# Tuning a minibinder against an Apea-like HEPN domain protein

The starting design was a 65-residue minibinder that laid two helices across a loop-rich surface of its target, an Apea-like HEPN domain-containing protein from Gammaproteobacteria. All structures and binding outcomes here were computed, and none has been tested by experiment.

Target sequence: MHFPHWQHFLSLERDFIETIEFVELNQSNDGAFSVAYTKLFLAICSEIDVVAKLVCKKINASSSARNIGDYCSEIIGKYPSFHTVECMIPRYGINIQPWASWSGSSNPSWWQDHNKVKHQRDTHSTLANQKNVKESLCGLFCLLLYLYQPELYSATLNPLPVLLDYERMPGHLSVNPGAVLPDIPR

Starting binder sequence: MKEYDLSELNESTRKHLAKSLSKQIGFAREALNNPELSPEEKAQVVREVIEEVERKLKKAFAPLR

Co-folded model of the target and the binder:
Amino acid sequence: MHFPHWQHFLSLERDFIETIEFVELNQSNDGAFSVAYTKLFLAICSEIDVVAKLVCKKINASSSARNIGDYCSEIIGKYPSFHTVECMIPRYGINIQPWASWSGSSNPSWWQDHNKVKHQRDTHSTLANQKNVKESLCGLFCLLLYLYQPELYSATLNPLPVLLDYERMPGHLSVNPGAVLPDIPR
Amino acid sequence: MKEYDLSELNESTRKHLAKSLSKQIGFAREALNNPELSPEEKAQVVREVIEEVERKLKKAFAPLR
């Protein structure tokens, strides 16, 4: 079975890992910006747009979702607790809820910043920073967990990420909220 | 059996790992105390927790590259 969006995500994760050799992954470097972060940030958010549409079509094959607000409505409509999903970076002790703003139907700050960088690169280059790259990469990961949920549970989704992780629950805890991911049955 | 030296991890990583392992142990305890689960289901949950604990330890100690 071919998982092109998983392979694309792993490539983006690898690119982020390579940046850590030059700019340590640390809260003090949240604002560190560069051309490398610009390229990575735009690539991640472009893939988020693609994967979010695929999740919407998985929910409803007739989905016509085409913007972040449509994605929020359709994804939260099917998975009401999706905004609570945490992406972890265990090696650095980091937990992020990249979609937390969807609890109030508002766009994530990293998505808003991405739009500024995309449209006005010369004036907003400092928004292409380590914090936004980290959060958007986590955002992509969370979407892929929902896109590839059957493969994730059957251990056919390989290789696993090096840096990013999520909290797994045992499959036989049948009592809600004991589901493996919020709102997803085994 | 692999031994893991926690002193090799920084404080933030150790705290994160401790929280995550405690949560996994909690899942096992919850299953063992659940009268609606069969002995086979309880054993499967415990096996899954053990596998996940091992995976978390491997990941925490793996070289970044």

On the binder's first helix, Thr13 and His16 met the target's stretch from Met88 to Gly93, Ser20 and Gln24 hydrogen-bonded to target Glu167, and Phe27 rested on target Met169, Pro170 and Leu173. On the second helix, Glu52, Arg55 and Lys56 formed salt bridges with target Arg168, Asp165 and Glu167, respectively, while Lys59 hydrogen-bonded to the target backbone. In the binder's tail, Leu64 lay against target Ile17, Ile20 and Arg91.

Each trial changed the best design so far, called the reference, and was compared with it.

## Trial 1: V49K and L64F

V49K with L64F was predicted to leave the binder holding the target less tightly. Binder Val49 had only grazed target Pro170, while Leu64 had sat against target Ile17 and Ile20. The variant could not be placed reliably, so whether the added charge or the larger ring was responsible stayed unknown. Both changes were discarded.

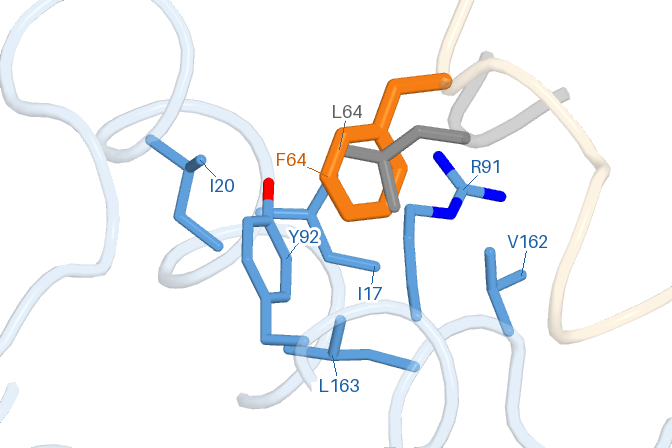
L64F beside target Ile17, Ile20 and Arg91, with the old side chain gray, the new one orange and target residues blue. Dashes in these pictures mark polar contacts in a single prediction; a bond that most other predictions lack is treated as absent in the text.

## Trial 2: Q24K, N34K and R65Y

Relative to the reference, Q24K, N34K and R65Y weakened the modeled association. Binder Gln24 had hydrogen-bonded to target Glu167 and the Arg168 backbone, whereas binder Asn34 and Arg65 had made little or no contact. That made position 24 a natural suspect, but no dependable structure emerged to check the idea. The starting design remained the reference.

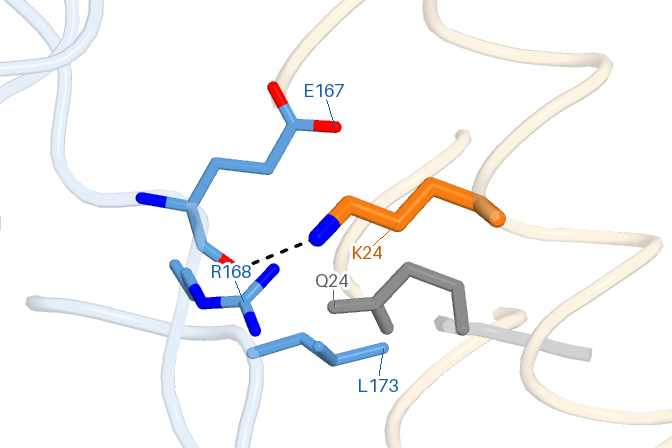
Q24K with target Glu167, Arg168 and Leu173.

## Trial 3: K56R and A60Y

The variant carrying K56R and A60Y was predicted to engage the target more strongly than the reference did. Binder Arg56 preserved the salt bridge to target Glu167. Where Ala60 had merely brushed target Arg91, Tyr60 lay against target Pro90, a pairing that often works because aromatic faces stack well on proline rings.

Binder Thr13 also moved from target Arg91 to Tyr92 and Gly93, and binder His16 traded target Met88 for Asn95. This trial could not divide the credit between the changes, and both were carried forward.

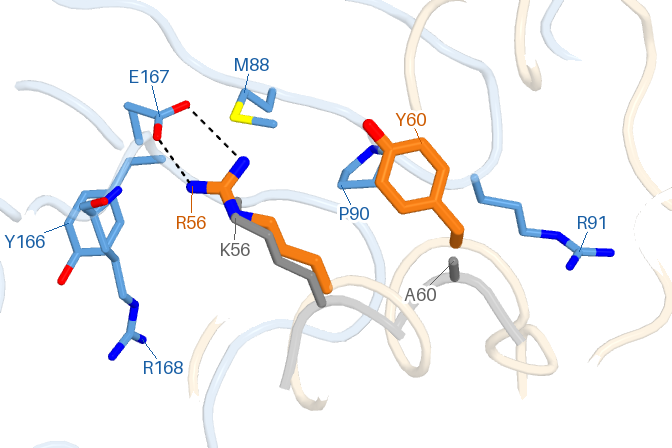
K56R and A60Y with target Pro90, Arg91 and Glu167.

## Trial 4: K59I and A62S

As a result of K59I and A62S, predicted affinity was lost. Binder Lys59 had hydrogen-bonded to the backbone of target Pro161 and Leu164. Isoleucine, whose side chain cannot donate such bonds, kept only a contact with target Pro90. Binder Ser62 retained alanine's backbone bond to target Arg91.

The missing lysine bonds may have mattered in this setting, although binder Thr13 and His16 also lost their recently gained contacts. Neither change was kept.

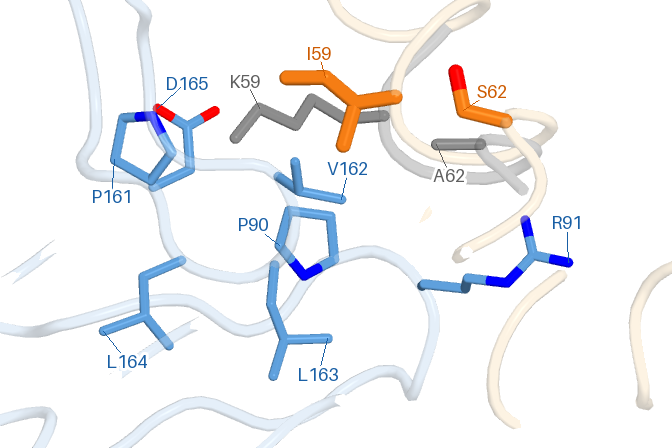
K59I and A62S with target Pro90, Arg91, Pro161 and Leu164.

## Trial 5: S12A, K59I and L64I

For S12A, K59I and L64I, the computed binding verdict was unfavorable. Binder Ser12 had lacked a stable partner, but Lys59 had gripped the target backbone and Leu64 had leaned on target Ile17 and Arg91. Altering both contacts together may have loosened this end of the binder, though its new placement was uncertain. The reference stood.

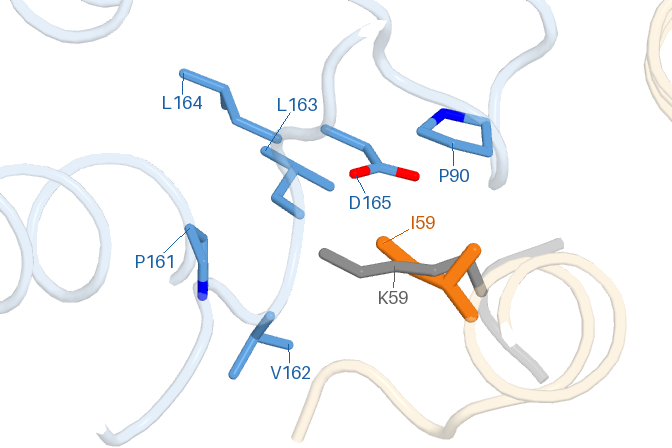
K59I with target Pro90, Pro161, Leu164 and Asp165.

## Trial 6: Q24D, R55Y and R56I

Q24D, R55Y and R56I were predicted to leave the binder less tightly bound. Binder Arg55 and Arg56 had paired with target Asp165 and Glu167, and binder Gln24 had also bonded to Glu167. Removing positive charges and adding a negative one plausibly made a poor match for this acidic patch. No trustworthy complex confirmed that reading, and the changes were dropped.

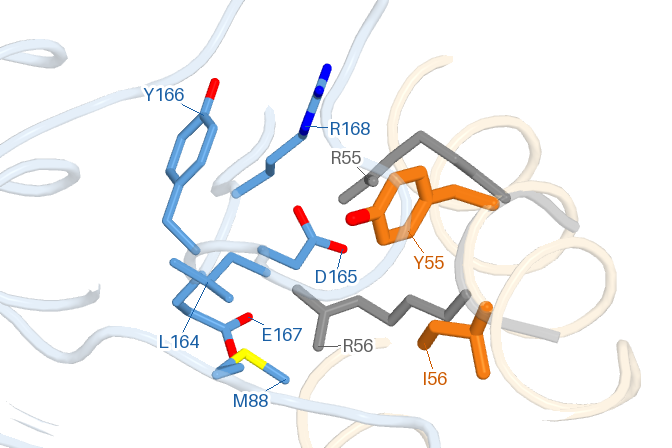
R55Y and R56I, overlaid on the earlier design's pose, with target Asp165, Glu167 and Arg168.

## Trial 7: K59H and L64F

Compared with the reference, K59H and L64F weakened the predicted association. Binder His59 replaced lysine's hydrogen bonds with new ones to target Asp165 and the Val162 backbone. Binder Phe64 left target Arg91 and touched Ile17, Ile20, Tyr92 and Leu163.

These reasonable-looking contacts did not explain the result. The cost may have arisen farther away, where binder Thr13 and His16 again lost contacts. The pair was set aside.

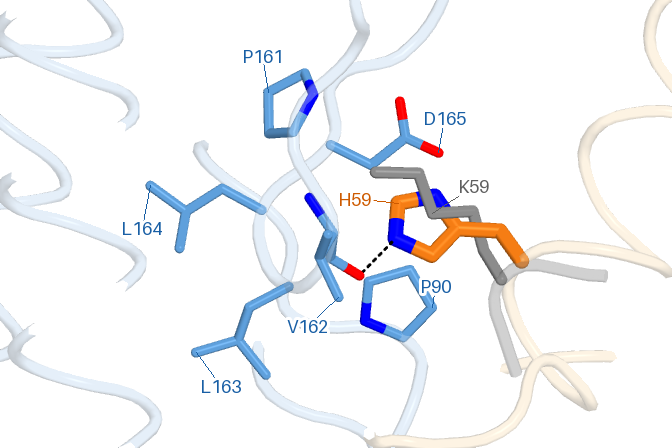
K59H with target Pro90, Val162 and Asp165.

## Trial 8: N10P

The N10P variant engaged the target about as strongly as the reference in the model. Neither asparagine nor proline at this binder loop position made lasting contact with the target. Binder Thr13 slipped off target Tyr92 and Gly93 with no evident net penalty, so losing those contacts need not be costly. Asn10 was retained.

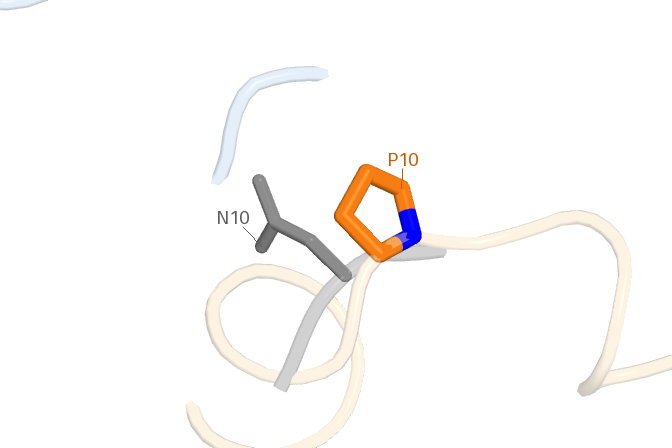
N10P, with no target residue near enough to be drawn.

## Trial 9: L64I

With L64I, predicted affinity was essentially neither gained nor lost. Binder Leu64 had touched target Ile17 and Arg91, while Ile64 settled against target Ile20 and Tyr92. This largely nonpolar patch apparently accepted either aliphatic shape. Leu64 stayed in the reference.

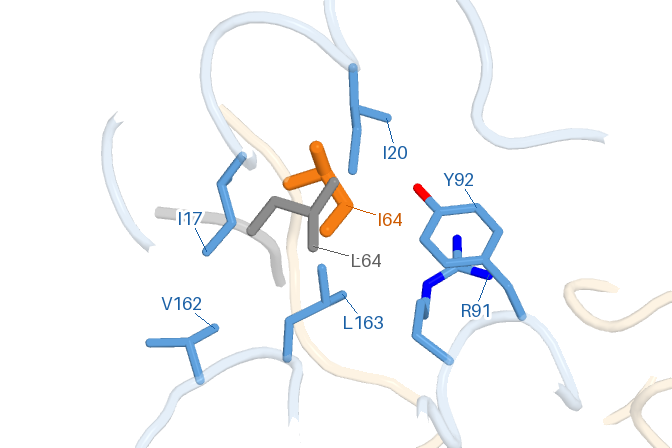
L64I with target Ile17, Ile20, Arg91 and Tyr92.

## Trial 10: Y60A

The modeled binding verdict on Y60A was unfavorable. Restoring alanine removed the ring from target Pro90 and left only a glancing contact with target Arg91. Binder Thr13 returned to its original bond with the Arg91 backbone, and binder His16 left target Asn95.

Because binder Arg56 was still present, this reversal isolated a contribution from Tyr60, probably through its fit against the proline. The tyrosine was kept.

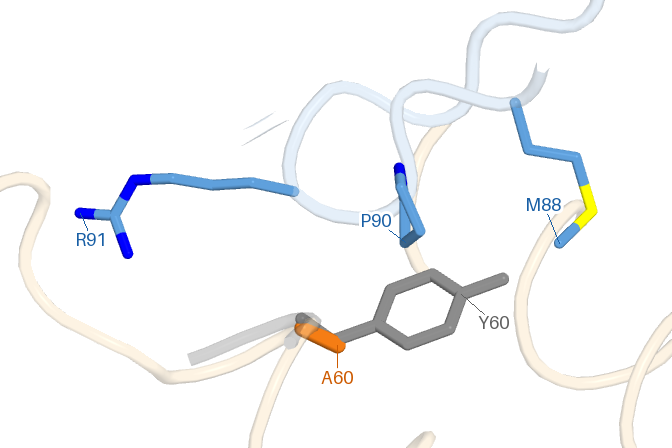
Y60A with target Met88, Pro90 and Arg91.

## Trial 11: F27M

F27M was predicted to leave the binder holding on about as tightly as before. Binder Phe27 had covered target Met169 and Pro170, whereas the flexible methionine lay along target Arg168. Binder Gln24 lost its hydrogen bonds and binder Glu48 reached target Ser174. The aromatic ring thus appeared replaceable, but the change was not adopted.

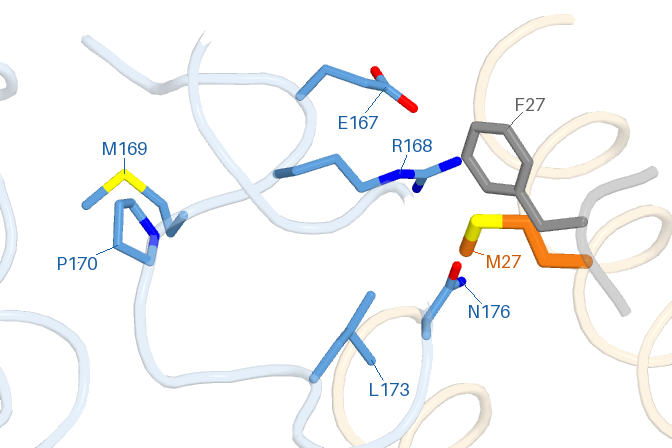
F27M with target Arg168, Met169 and Pro170.

## Trial 12: F27E

Relative to the reference, F27E strengthened the computed association. Binder Glu27 gave up phenylalanine's nonpolar contacts for a salt bridge with target Arg168, and the binder shifted on the surface. Its Lys23 gained a salt bridge to target Glu167, its Glu48 a hydrogen bond to target Ser174, and its Glu41 a contact with target Val175.

Binder Gln24 lost its bonds, as it had with methionine. Since methionine had reached Arg168 without benefit, the complementary charge and accompanying shift likely made the difference. F27E joined the reference.

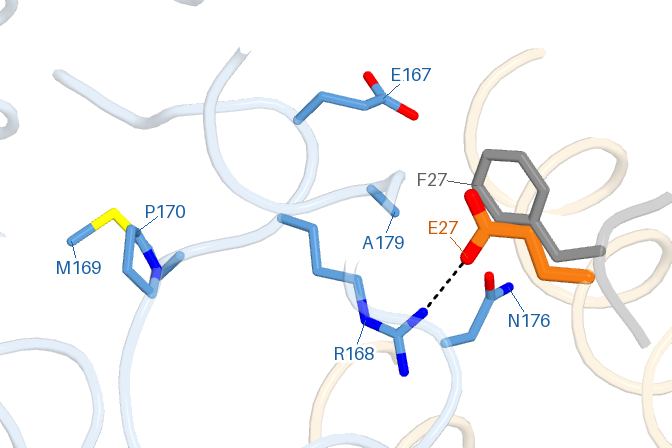
F27E with target Glu167, Arg168, Met169 and Pro170.

## Trial 13: H16D and K59Q

The variant with H16D and K59Q was predicted to engage the target far less strongly than the reference. Binder His16 had touched target Gly93 and hydrogen-bonded to target Asn95, while Lys59 had held the target backbone. A short aspartate and an uncharged glutamine may have disturbed both sites, but the complex was too uncertain to say. Both changes were rejected.

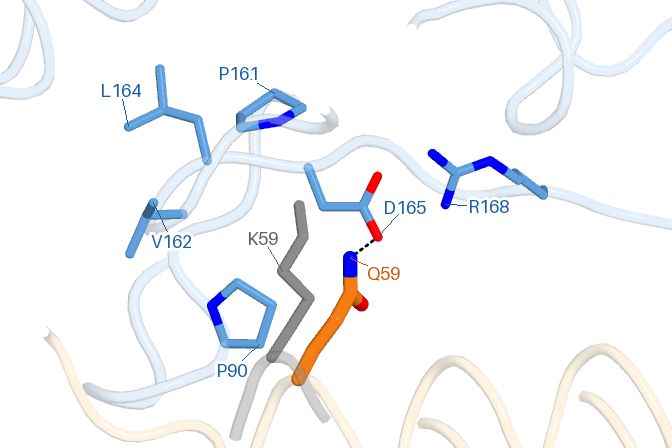
K59Q with target Pro90, Pro161, Leu164 and Asp165.

## Trial 14: S12A, K59I and L64I

When S12A, K59I and L64I were applied to the reference containing Glu27, much predicted affinity was lost. As in trial 5, the set removed the amine of binder Lys59 and reshaped the side chain facing target Ile17 and Arg91, and no clear binding arrangement resulted. Glu27 evidently did not make this combination tolerable, and the reference was unchanged.

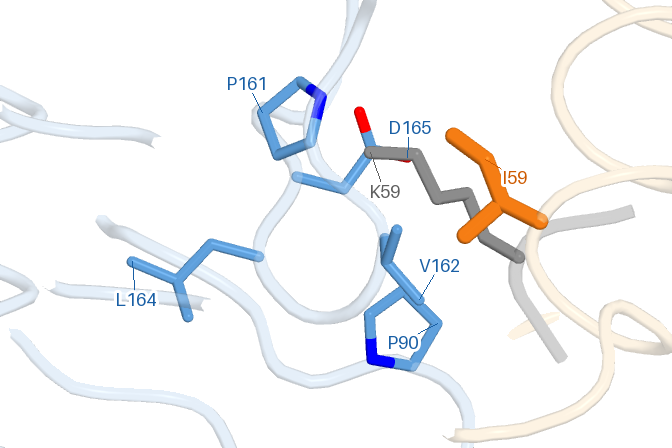
K59I with target Pro90, Pro161, Val162 and Leu164.

## Trial 15: E48H, E52I and K59V

For E48H, E52I and K59V, the predicted binding verdict was strongly unfavorable. Binder Glu48 had formed a salt bridge with target Arg168 and a hydrogen bond with target Ser174, while binder Glu52 had only skimmed the surface. Giving up the polar contacts of both Glu48 and Lys59 was a plausible cause, although the variant's position could not be established. None of the changes was kept.

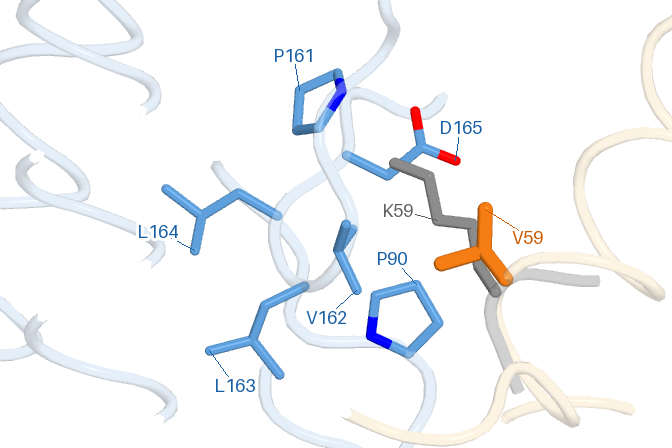
K59V with target Pro90, Pro161, Leu164 and Asp165.

## Trial 16: N10P, T13G and K59I

N10P, T13G and K59I were predicted to leave the binder more tightly bound. Binder Pro10 now nestled against target Arg91 and Tyr92, while Gly13 kept only faint contact where threonine had met target Tyr92 and Gly93. Binder Leu9 reached target Arg91, Ser12 bonded to the target's Tyr92 backbone, and His16 regained target Met88. Binder Ile59 touched target Pro90 and Asp165 without lysine's hydrogen bonds.

Removing the threonine side chain may have let the binder's loop approach more closely. N10P alone had been neutral on an earlier reference, and K59I had appeared only in losing variants, so the gain could be assigned only to the combination. All three changes were kept.

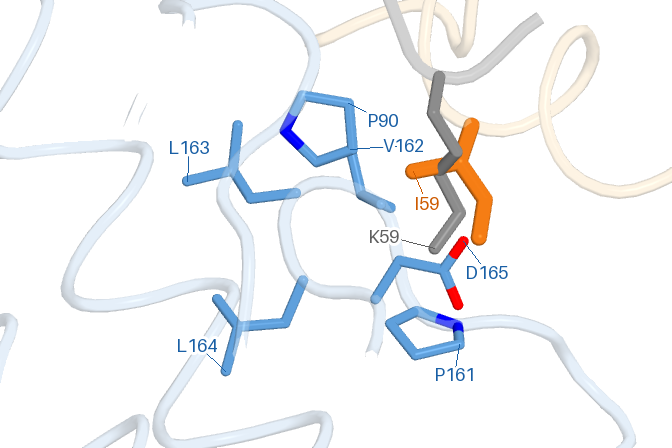
K59I with target Pro90, Val162 and Asp165.

## The resulting design

The best design carried N10P, T13G, F27E, K56R, K59I and A60Y, and its predicted binding was far better than that of the start.

Final binder sequence: MKEYDLSELPESGRKHLAKSLSKQIGEAREALNNPELSPEEKAQVVREVIEEVERRLKIYFAPLR

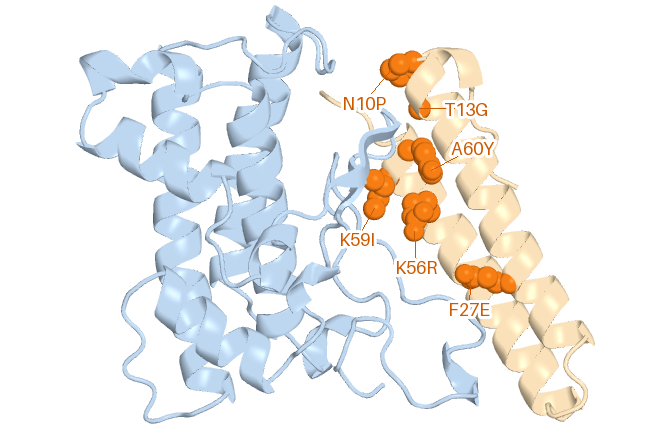
The final complex, with the target pale blue, the binder pale orange and side chains that differ from the start as orange spheres.

## What this target wants from a binder

The predictions favored close packing around the target's Pro90 to Tyr92 loop. An aromatic ring at binder position 60, set against Pro90, had direct support from a single change. Binder Pro10 and Gly13 were favored in combination with Ile59, while binder His16 spanned target Met88 to Asn95. At binder position 64, leucine or isoleucine suited the patch around target Ile17 and Ile20.

Along the target's Asp165 to Arg168 stretch, the models favored complementary charge. In the final complex, binder Arg55 and Arg56 paired with target Asp165, and binder Lys23 with target Glu167. Glutamate was preferred to phenylalanine at binder position 27, although its salt bridge to target Arg168 was not among the final contacts. Farther along, binder Glu48 bonded to target Ser174, and binder Leu37, Glu41 and Val45 gathered around target Val175.

The predictions argued against combinations that stripped the binder's basic residues at 55 and 56 or replaced its His16 or Glu48, though none of these changes was tested alone. Binder position 59 depended on context: variants lacking the backbone-binding lysine fared worse, except when isoleucine arrived together with Pro10 and Gly13.